Side-chain preferences of a minibinder against an IolG-like dehydrogenase

The target is a putative myo-inositol 2-dehydrogenase (IolG-like) from Enterobacteriaceae. Its sequence, possibly a single domain of the protein, is: MKKLRCGVIGLGRVGKMHVENMYLLPQLDIICAADYFIEEMSDWLYSVNIISGYKNYQELLQRDDIEAVFIFTSTDMHEEIVTAAAQAGKHIFCEKPLSMNEDEQASMAVLRKVKEKGGDAAGCL

The site centres on the target strand running from H91 to C94. On one side lies a largely hydrophobic patch that includes L4, M22 and F70, and on the other a helix bearing E104, M108, L111, R112 and K115.

The starting design is a minibinder of 79 residues: MKDFISEEEIKKLKELGFEEVEVENKELVDAFAEFMLSNGKEISSGIFILIDDGKPRVYVAIFYFDGDNIEVVSFLLKN

A model of the two together, with the target as the first chain:
């Protein structure tokens, strides 16, 4: 079975825990990761077999060899990152859903915008 | 047979514009399900945005581990 080549955006405590659970899964190949504090994480990156780390997630999204991204950043940044990842043509997985109970209206606005903007970006060729 | 999802939750998703569907890329969903249910969880949910021919398709997926198998119910944002 071909592994899904993916990147991870957000390596706070929760993000690191998820990567430690993920990096040995046979379905996934975590090629790279992005976090503002990536330069402080070189020993940890080595321990989970991640070769490429980026301070700016936009550099991660520019890679053609990544099919999907996992987003573990704080809720406040989800719209920007999700929109950019969708426009870069990446599959997106958010483990912390945009809350359907709290801030539901805000979460739905982001999702509808992503649905429309992804199509608009493709149509602006 | 969706004992782990209440009728109220299903109605809520439908009111938000979601409709229950089967996701064709089962391998992607299965990989995410194993991750989502790690750490001893029996039920979890997440948002998937799958790019289909350049178009993002927005799903909510609910994952349940019954002790032997992972069950997934997915909902596609229509409106």
């Amino acid at each position: 079975m071909k592994k899904l080549r993916c990147g991870v955006i957000g390596l706070g405590r929760v993000g690191k825990m998820h990567v430690e659970n993920m990096y040995l899964l046979p379905q996934l190949d975590i090629i790279c990761a992005a976090d503002y504090f990536i330069e402080e994480m070189s020993d940890w990156l080595y321990s989970v077999n991640i070769i490429s780390g980026y301070k700016n997630y936009q550099e991660l999204l520019q890679r053609d060899d990544i099919e999907a991204v996992f987003i573990f950043t704080s809720t406040d940044m989800h719209e920007e990152i999700v929109t950019a990842a969708a426009q870069a043509g990446k599959h997106i997985f958010c483990e912390k859903p945009l809350s359907m109970n709290e801030d539901e209206q805000a979460s739905m606005a982001v999702l509808r915008k992503v649905k429309e903007k992804g199509g608009d970006a493709a149509g602006c060729l | 047979m969706k004992d782990f999802i209440s009728e109220e939750e299903i109605k809520k998703l439908k009111e938000l514009g979601f409709e229950e569907v089967e996701v064709e890329n089962k391998e992607l969903v299965d990989a995410f399900a194993e991750f989502m249910l790690s750490n001893g969880k029996e039920i979890s949910s997440g948002i998937f945005i799958l790019i289909d021919d350049g178009k993002p398709r927005v799903y909510v997926a609910i994952f349940y581990f019954d002790g032997d198998n992972i069950e997934v119910v997915s909902f596609l944002l229509k409106n």

Its second strand pairs with the central target strand, its second helix covers the patch, and its first helix and other strands meet the target helix. All structures and binding outcomes here are computed, and none has been measured. Each candidate is made from and compared with the reference, the best design so far.

If I51D is applied to the starting design, binding is predicted to go up. On the second strand, isoleucine lies against target G89, K90 and H91. Aspartate keeps only the G89 contact and the backbone hydrogen bond to H91, while binder A31 and F32 come to rest on target L4. The gain may come from this resettling or from placing a polar group beside the target loop. The candidate becomes the reference.

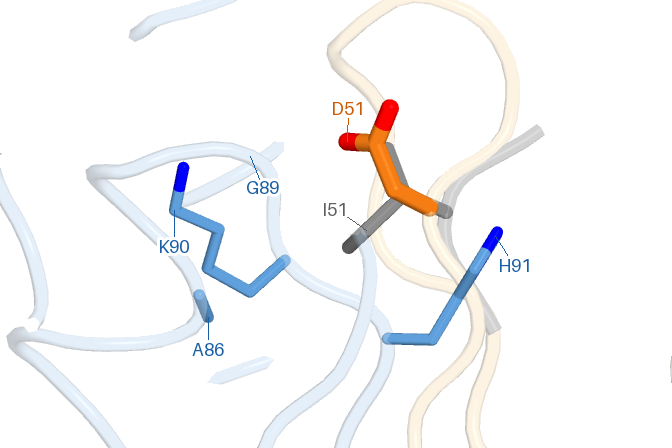
I51D beside target G89, K90 and H91, with the old side chain in gray, the new in orange and target residues in blue. Dashes in these pictures mark polar contacts in a single prediction; the text goes by what most predictions agree on, which may be fewer bonds.

Under the G54Y variant, the modelled interaction is disfavoured. The loop glycine only grazes target G118, whereas tyrosine reaches target G89 and A122, and binder A31 and F32 leave target L4. The loop may need glycine's backbone freedom more than the added surface.

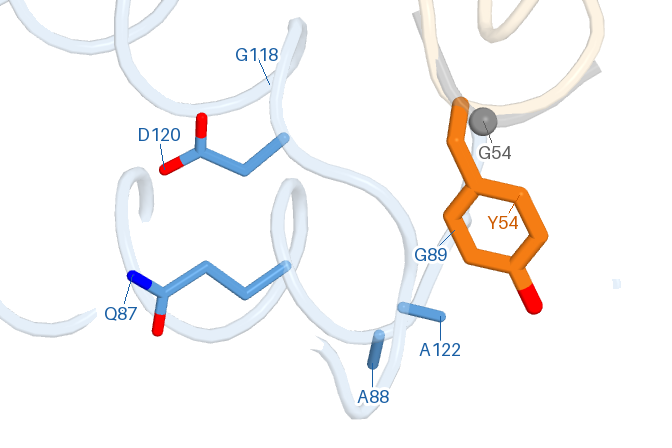
G54Y with target G89, G118 and A122.

Introduced into the binder, V58M severely compromises predicted affinity. Both side chains meet target L111 from the third strand, but binder L16, I49 and N79 lose contacts with target M108, V114 and R112, respectively. The longer methionine probably disturbs the fit along the target helix.

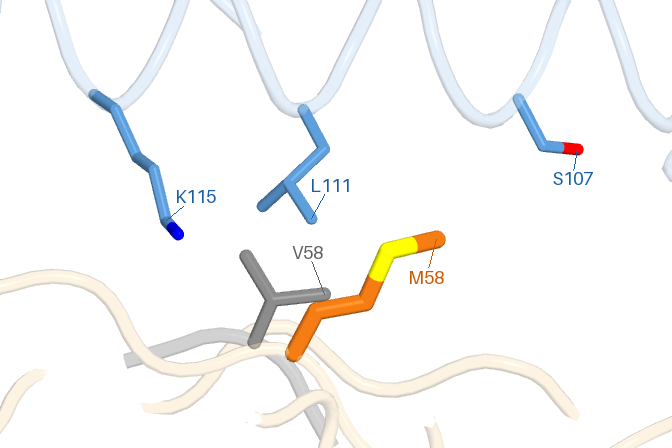
V58M with target S107, L111 and K115.

If K12I, L28I and S45N are applied together, binding is expected to fall sharply. Binder position 12 trades its salt bridge with target E104 for contact with target Q105. I28 keeps leucine's partners, target L4 and H91, and N45 brushes the target loop around P97, where serine had no steady contact. The lost charge pair is a plausible cause, but the pose also shifts and the mutations cannot be separated.

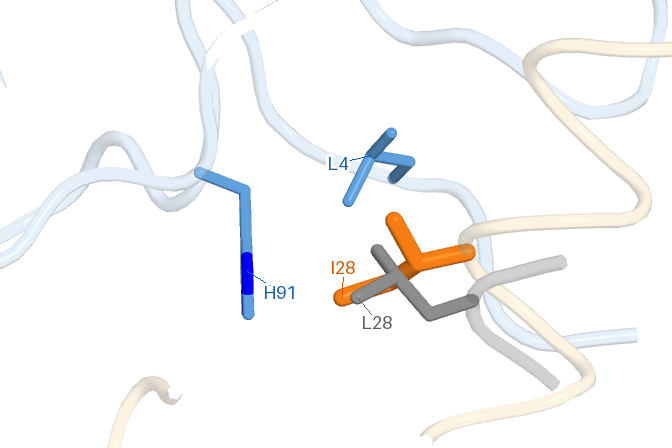
L28I with target L4 and H91.

With A31K, interaction with the target is predicted to be favoured. Alanine, on the second helix, touches only target L4. Lysine retains that contact, extends to target Q27 and hydrogen-bonds to the backbone of target K2. Its long aliphatic stem and terminal donor appear to suit this border between hydrophobic and polar surface. A31K joins I51D in the reference.

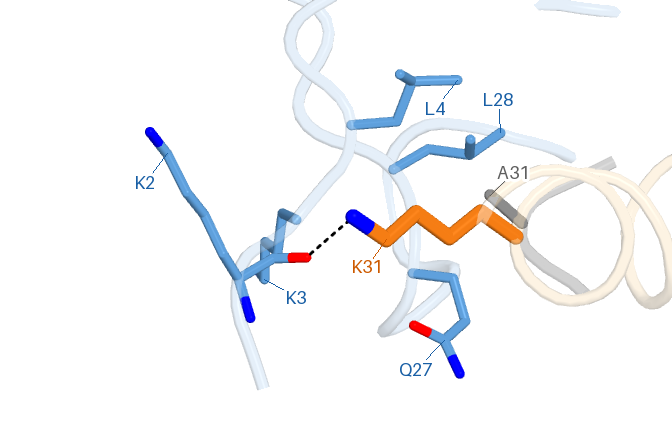
A31K with target K2, L4 and Q27.

Introduced together, I47P, D51K and N79H give a much lower computed affinity. Each position keeps its backbone hydrogen bond, to target C94, H91 and R112 respectively, although the packing of position 47 moves from target K96 to C94. Proline lacks an amide hydrogen and fits poorly in a paired strand, making it a suspect, though its effect is not isolated.

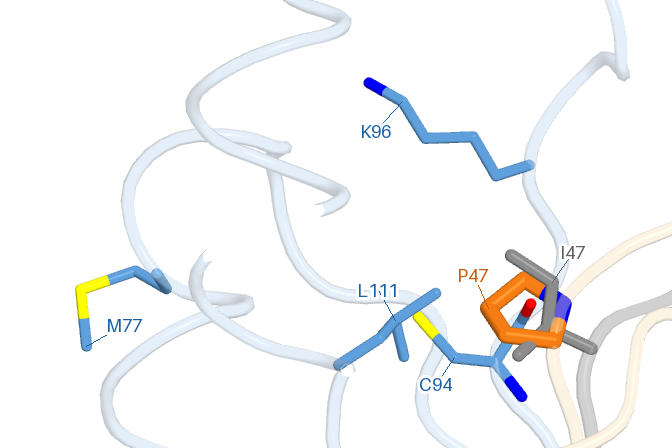
I47P with target C94, K96 and L111.

If K12N is applied, predicted binding drops steeply. The lysine on the first helix forms a salt bridge with target E104, while the shorter, neutral asparagine finds no steady partner. Binder L77 also loses target L111. Made alone, this mutation suggests that the charge pair is an important anchor.

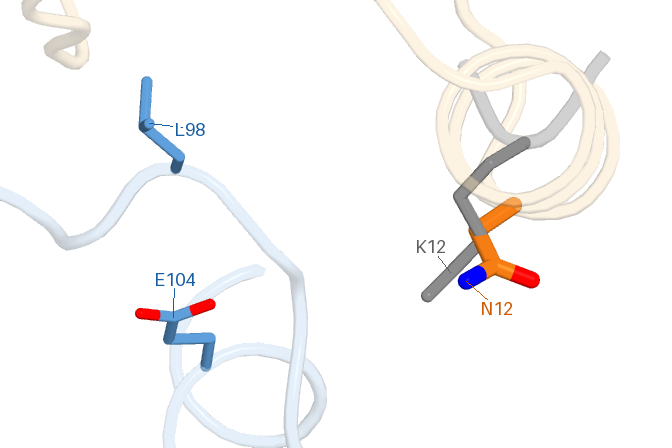
K12N with target L98 and E104.

Under the K31T variant, the modelled interaction is strongly disfavoured. Threonine touches target Q27 and L28 but gives up both the hydrogen bond to target K2 and the contact with target L4, which binder F32 loses too. A short, β-branched residue probably offers too little reach and suits the helix less well.

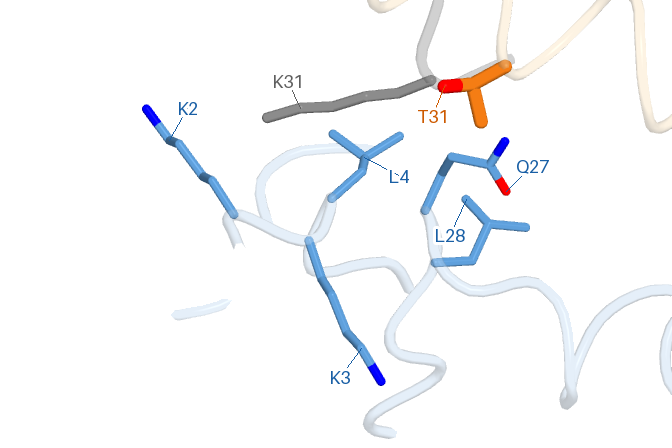
K31T with target K2, L4, Q27 and L28.

Introduced at the same position, K31E compromises predicted affinity. Glutamate stays on target L4 but loses target Q27 and cannot donate the hydrogen bond to the backbone of target K2. Keeping L4 may explain why the penalty is smaller than with threonine.

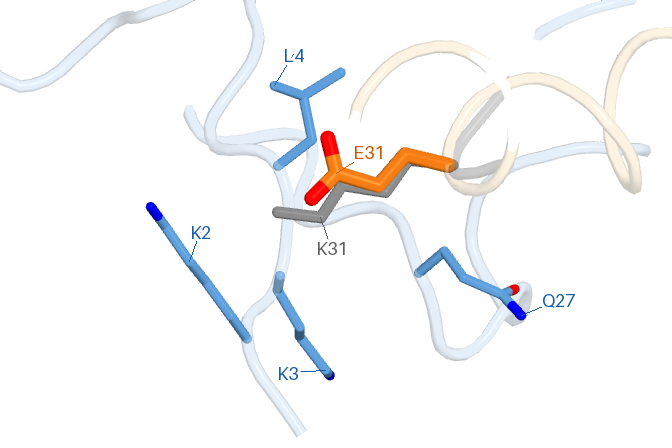
K31E with target K2, L4 and Q27.

If K12R, D51Q and F65K are applied together, binding is predicted to rise. Arginine preserves the salt bridge with target E104, and position 65 has no steady target contact before or after. Q51 keeps aspartate's contacts, regains packing against target K90 and H91, and adds hydrogen bonds to the backbone of target A86 and K90. Its amide offers the most visible explanation, although no candidate tests it alone. All three mutations pass into the reference.

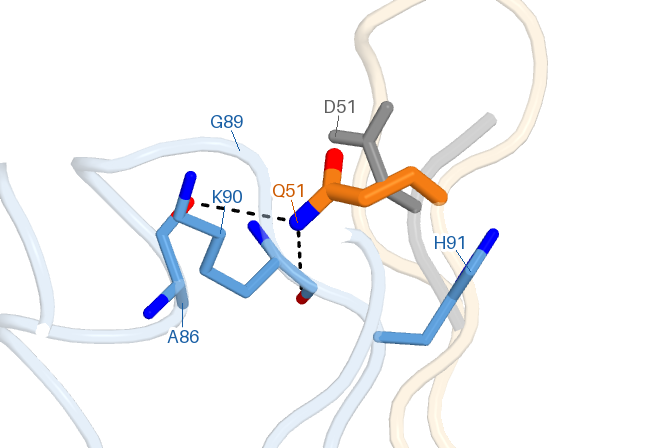
D51Q with target A86, G89, K90 and H91.

Under the I47Y variant, the computed interaction is essentially unaffected. Tyrosine keeps isoleucine's contacts with target M77, K96 and L111 and the backbone pairing with target C94, and adds packing on target C94 and S107. Binder E9 gains a salt bridge to target K96, while binder L77 loses target L111. The ring seems to fit without net benefit, and the reference retains isoleucine.

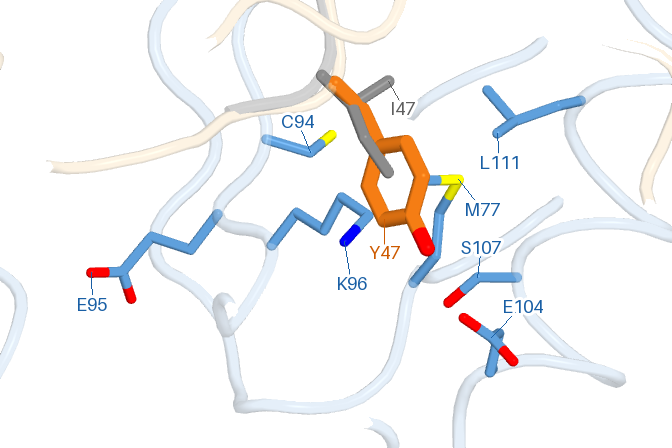
I47Y with target M77, C94, K96, S107 and L111.

Introduced as a set, K31A, K78R and N79F greatly weaken predicted affinity. A31 still touches target L4 and Q27 but has no hydrogen bond to target K2. At the binder's C terminus, backbone hydrogen bonds to target K115 and R112 give way to glancing contacts. The earlier advantage of lysine over alanine suggests that position 31 accounts for some of the loss.

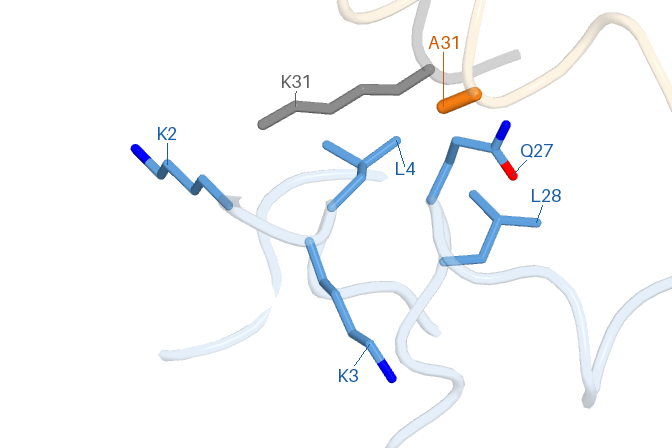
K31A with target K2, L4 and Q27.

If F32S is applied, binding is expected to go down. Phenylalanine spans target L4 and F70, whereas serine touches only target F93. Neighbouring binder K31 also loses its hold on target K2 and L4. A small polar group probably leaves this hydrophobic patch poorly filled.

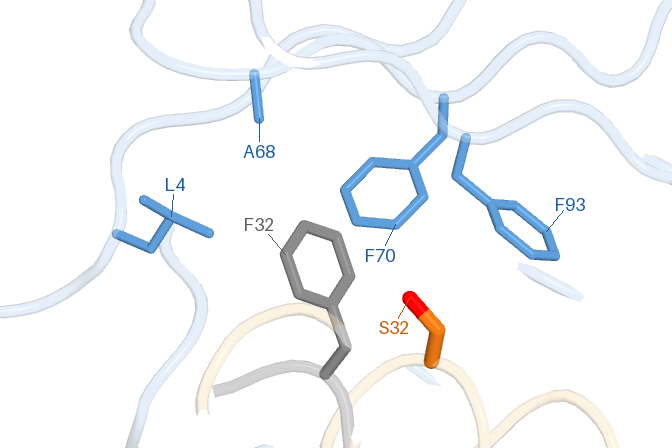
F32S with target L4, F70 and F93.

With R12A, K78L and N79S combined, the predicted interaction is disfavoured. Alanine removes the salt bridge to target E104, and the terminal residues lose their backbone hydrogen bonds to target K115 and R112, both now just skimming K115. Either loss could contribute. The contacts do not explain why the penalty is milder than for K12N alone.

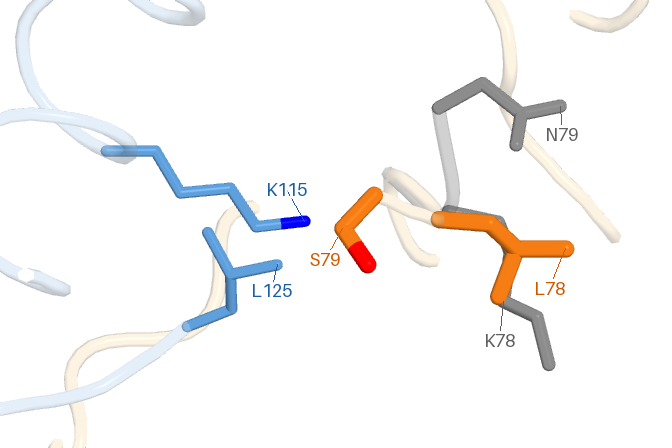
N79S and K78L with target K115 and L125, the old binder laid onto the new pose.

Introduced together, L13K, F32I and V58L leave the modelled affinity heavily compromised. Position 13 exchanges packing on target L98 for a salt bridge with target E104, I32 keeps target F70 but swaps L4 for F93, and position 58 moves from target L111 and K115 to S107 and M108. The pose shifts, and binder L16 and F18 lose contacts with the target helix. This echoes V58M, though any of the mutations may be responsible.

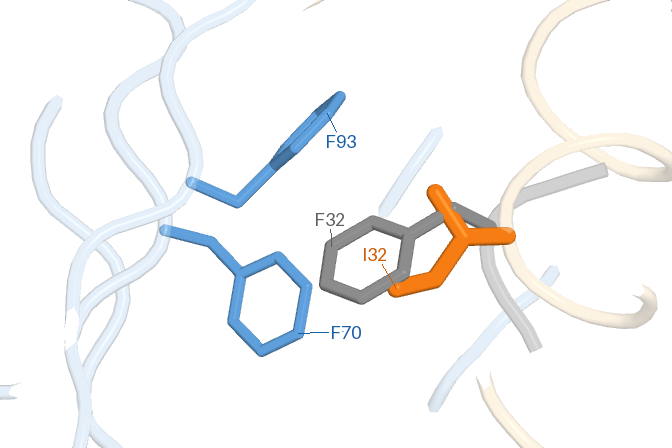
F32I with target F70 and F93, the old binder laid onto the new pose.

If M36A is applied, computed binding goes down. Methionine reaches from the second helix onto target F93, which alanine scarcely meets. Binder F32 picks up target H91 and F93, but apparently does not make up for the missing hydrophobic bulk.

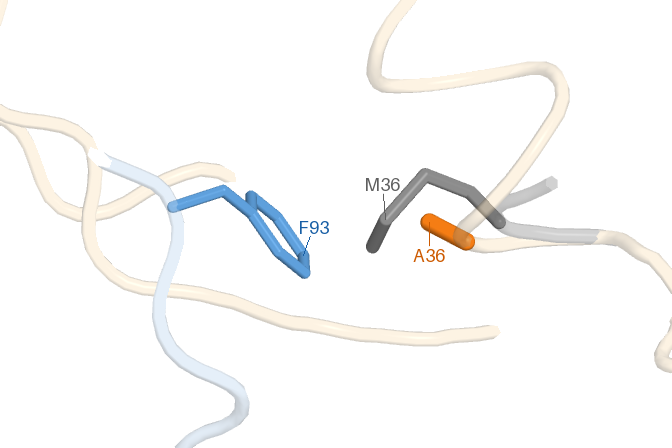
M36A with target F93.

Under the F35Y variant, interaction is predicted to be disfavoured. Phenylalanine sits among target H18, M22, F70, F72 and F93. Tyrosine hydrogen-bonds to H18 but no longer packs against it or F72. In this mostly apolar pocket, accommodating the hydroxyl probably costs more than the new bond returns.

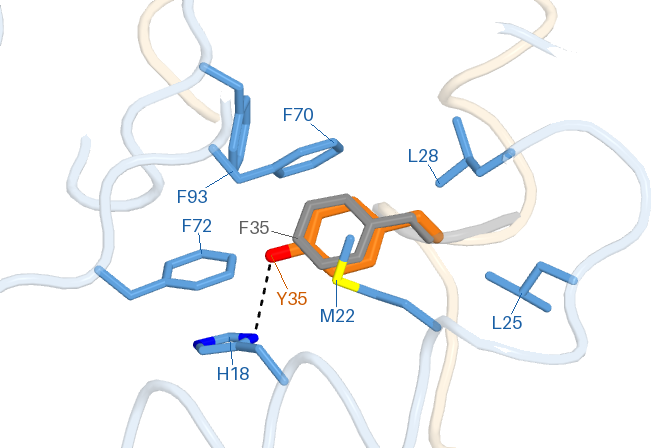
F35Y with target H18, M22, F70, F72 and F93.

The best design overall carries K12R, A31K, I51Q and F65K relative to the start. It is predicted to bind far better than the starting design, with a confidently modelled interface, and its sequence is: MKDFISEEEIKRLKELGFEEVEVENKELVDKFAEFMLSNGKEISSGIFILQDDGKPRVYVAIFYKDGDNIEVVSFLLKN

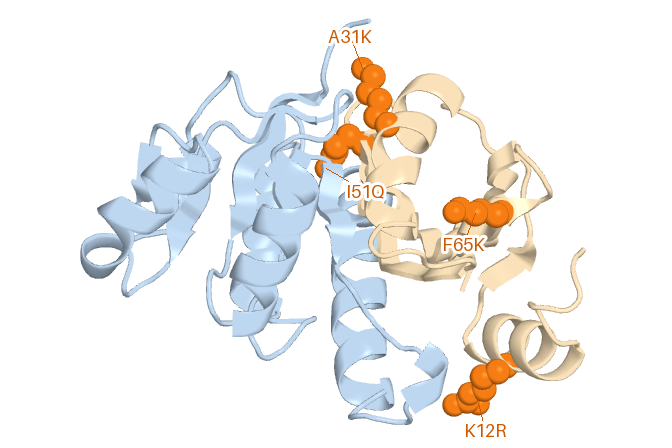
The final complex, with the target in pale blue, the binder in pale orange and side chains that differ from the start as orange spheres.

The predictions favour a binder that pairs its backbone with target C94 and I92 through positions 47 and 49, and packs hydrophobic groups on both sides of that strand. On the second helix, they prefer phenylalanine at 32 and 35 and methionine at 36. Against the target helix they prefer a compact valine at 58, alongside binder L16, F18 and L77, whose contacts are not tested by mutation. Position 47 accepts isoleucine or tyrosine.

Around this core, the predictions favour long polar side chains: lysine or arginine at 12 to pair with target E104, and lysine at 31 to cover target L4 and reach the backbone of target K2. Position 51 appears to suit a polar residue, with aspartate helping alone and glutamine present in the best combination. The predictions argue against removing the charge at 12, shortening 31, shrinking 32 or 36, adding a hydroxyl at 35, lengthening 58 or replacing glycine 54 with a large ring. Proline at 47 and changes at 78 and 79 also merit caution, although they appear only in combination with other mutations.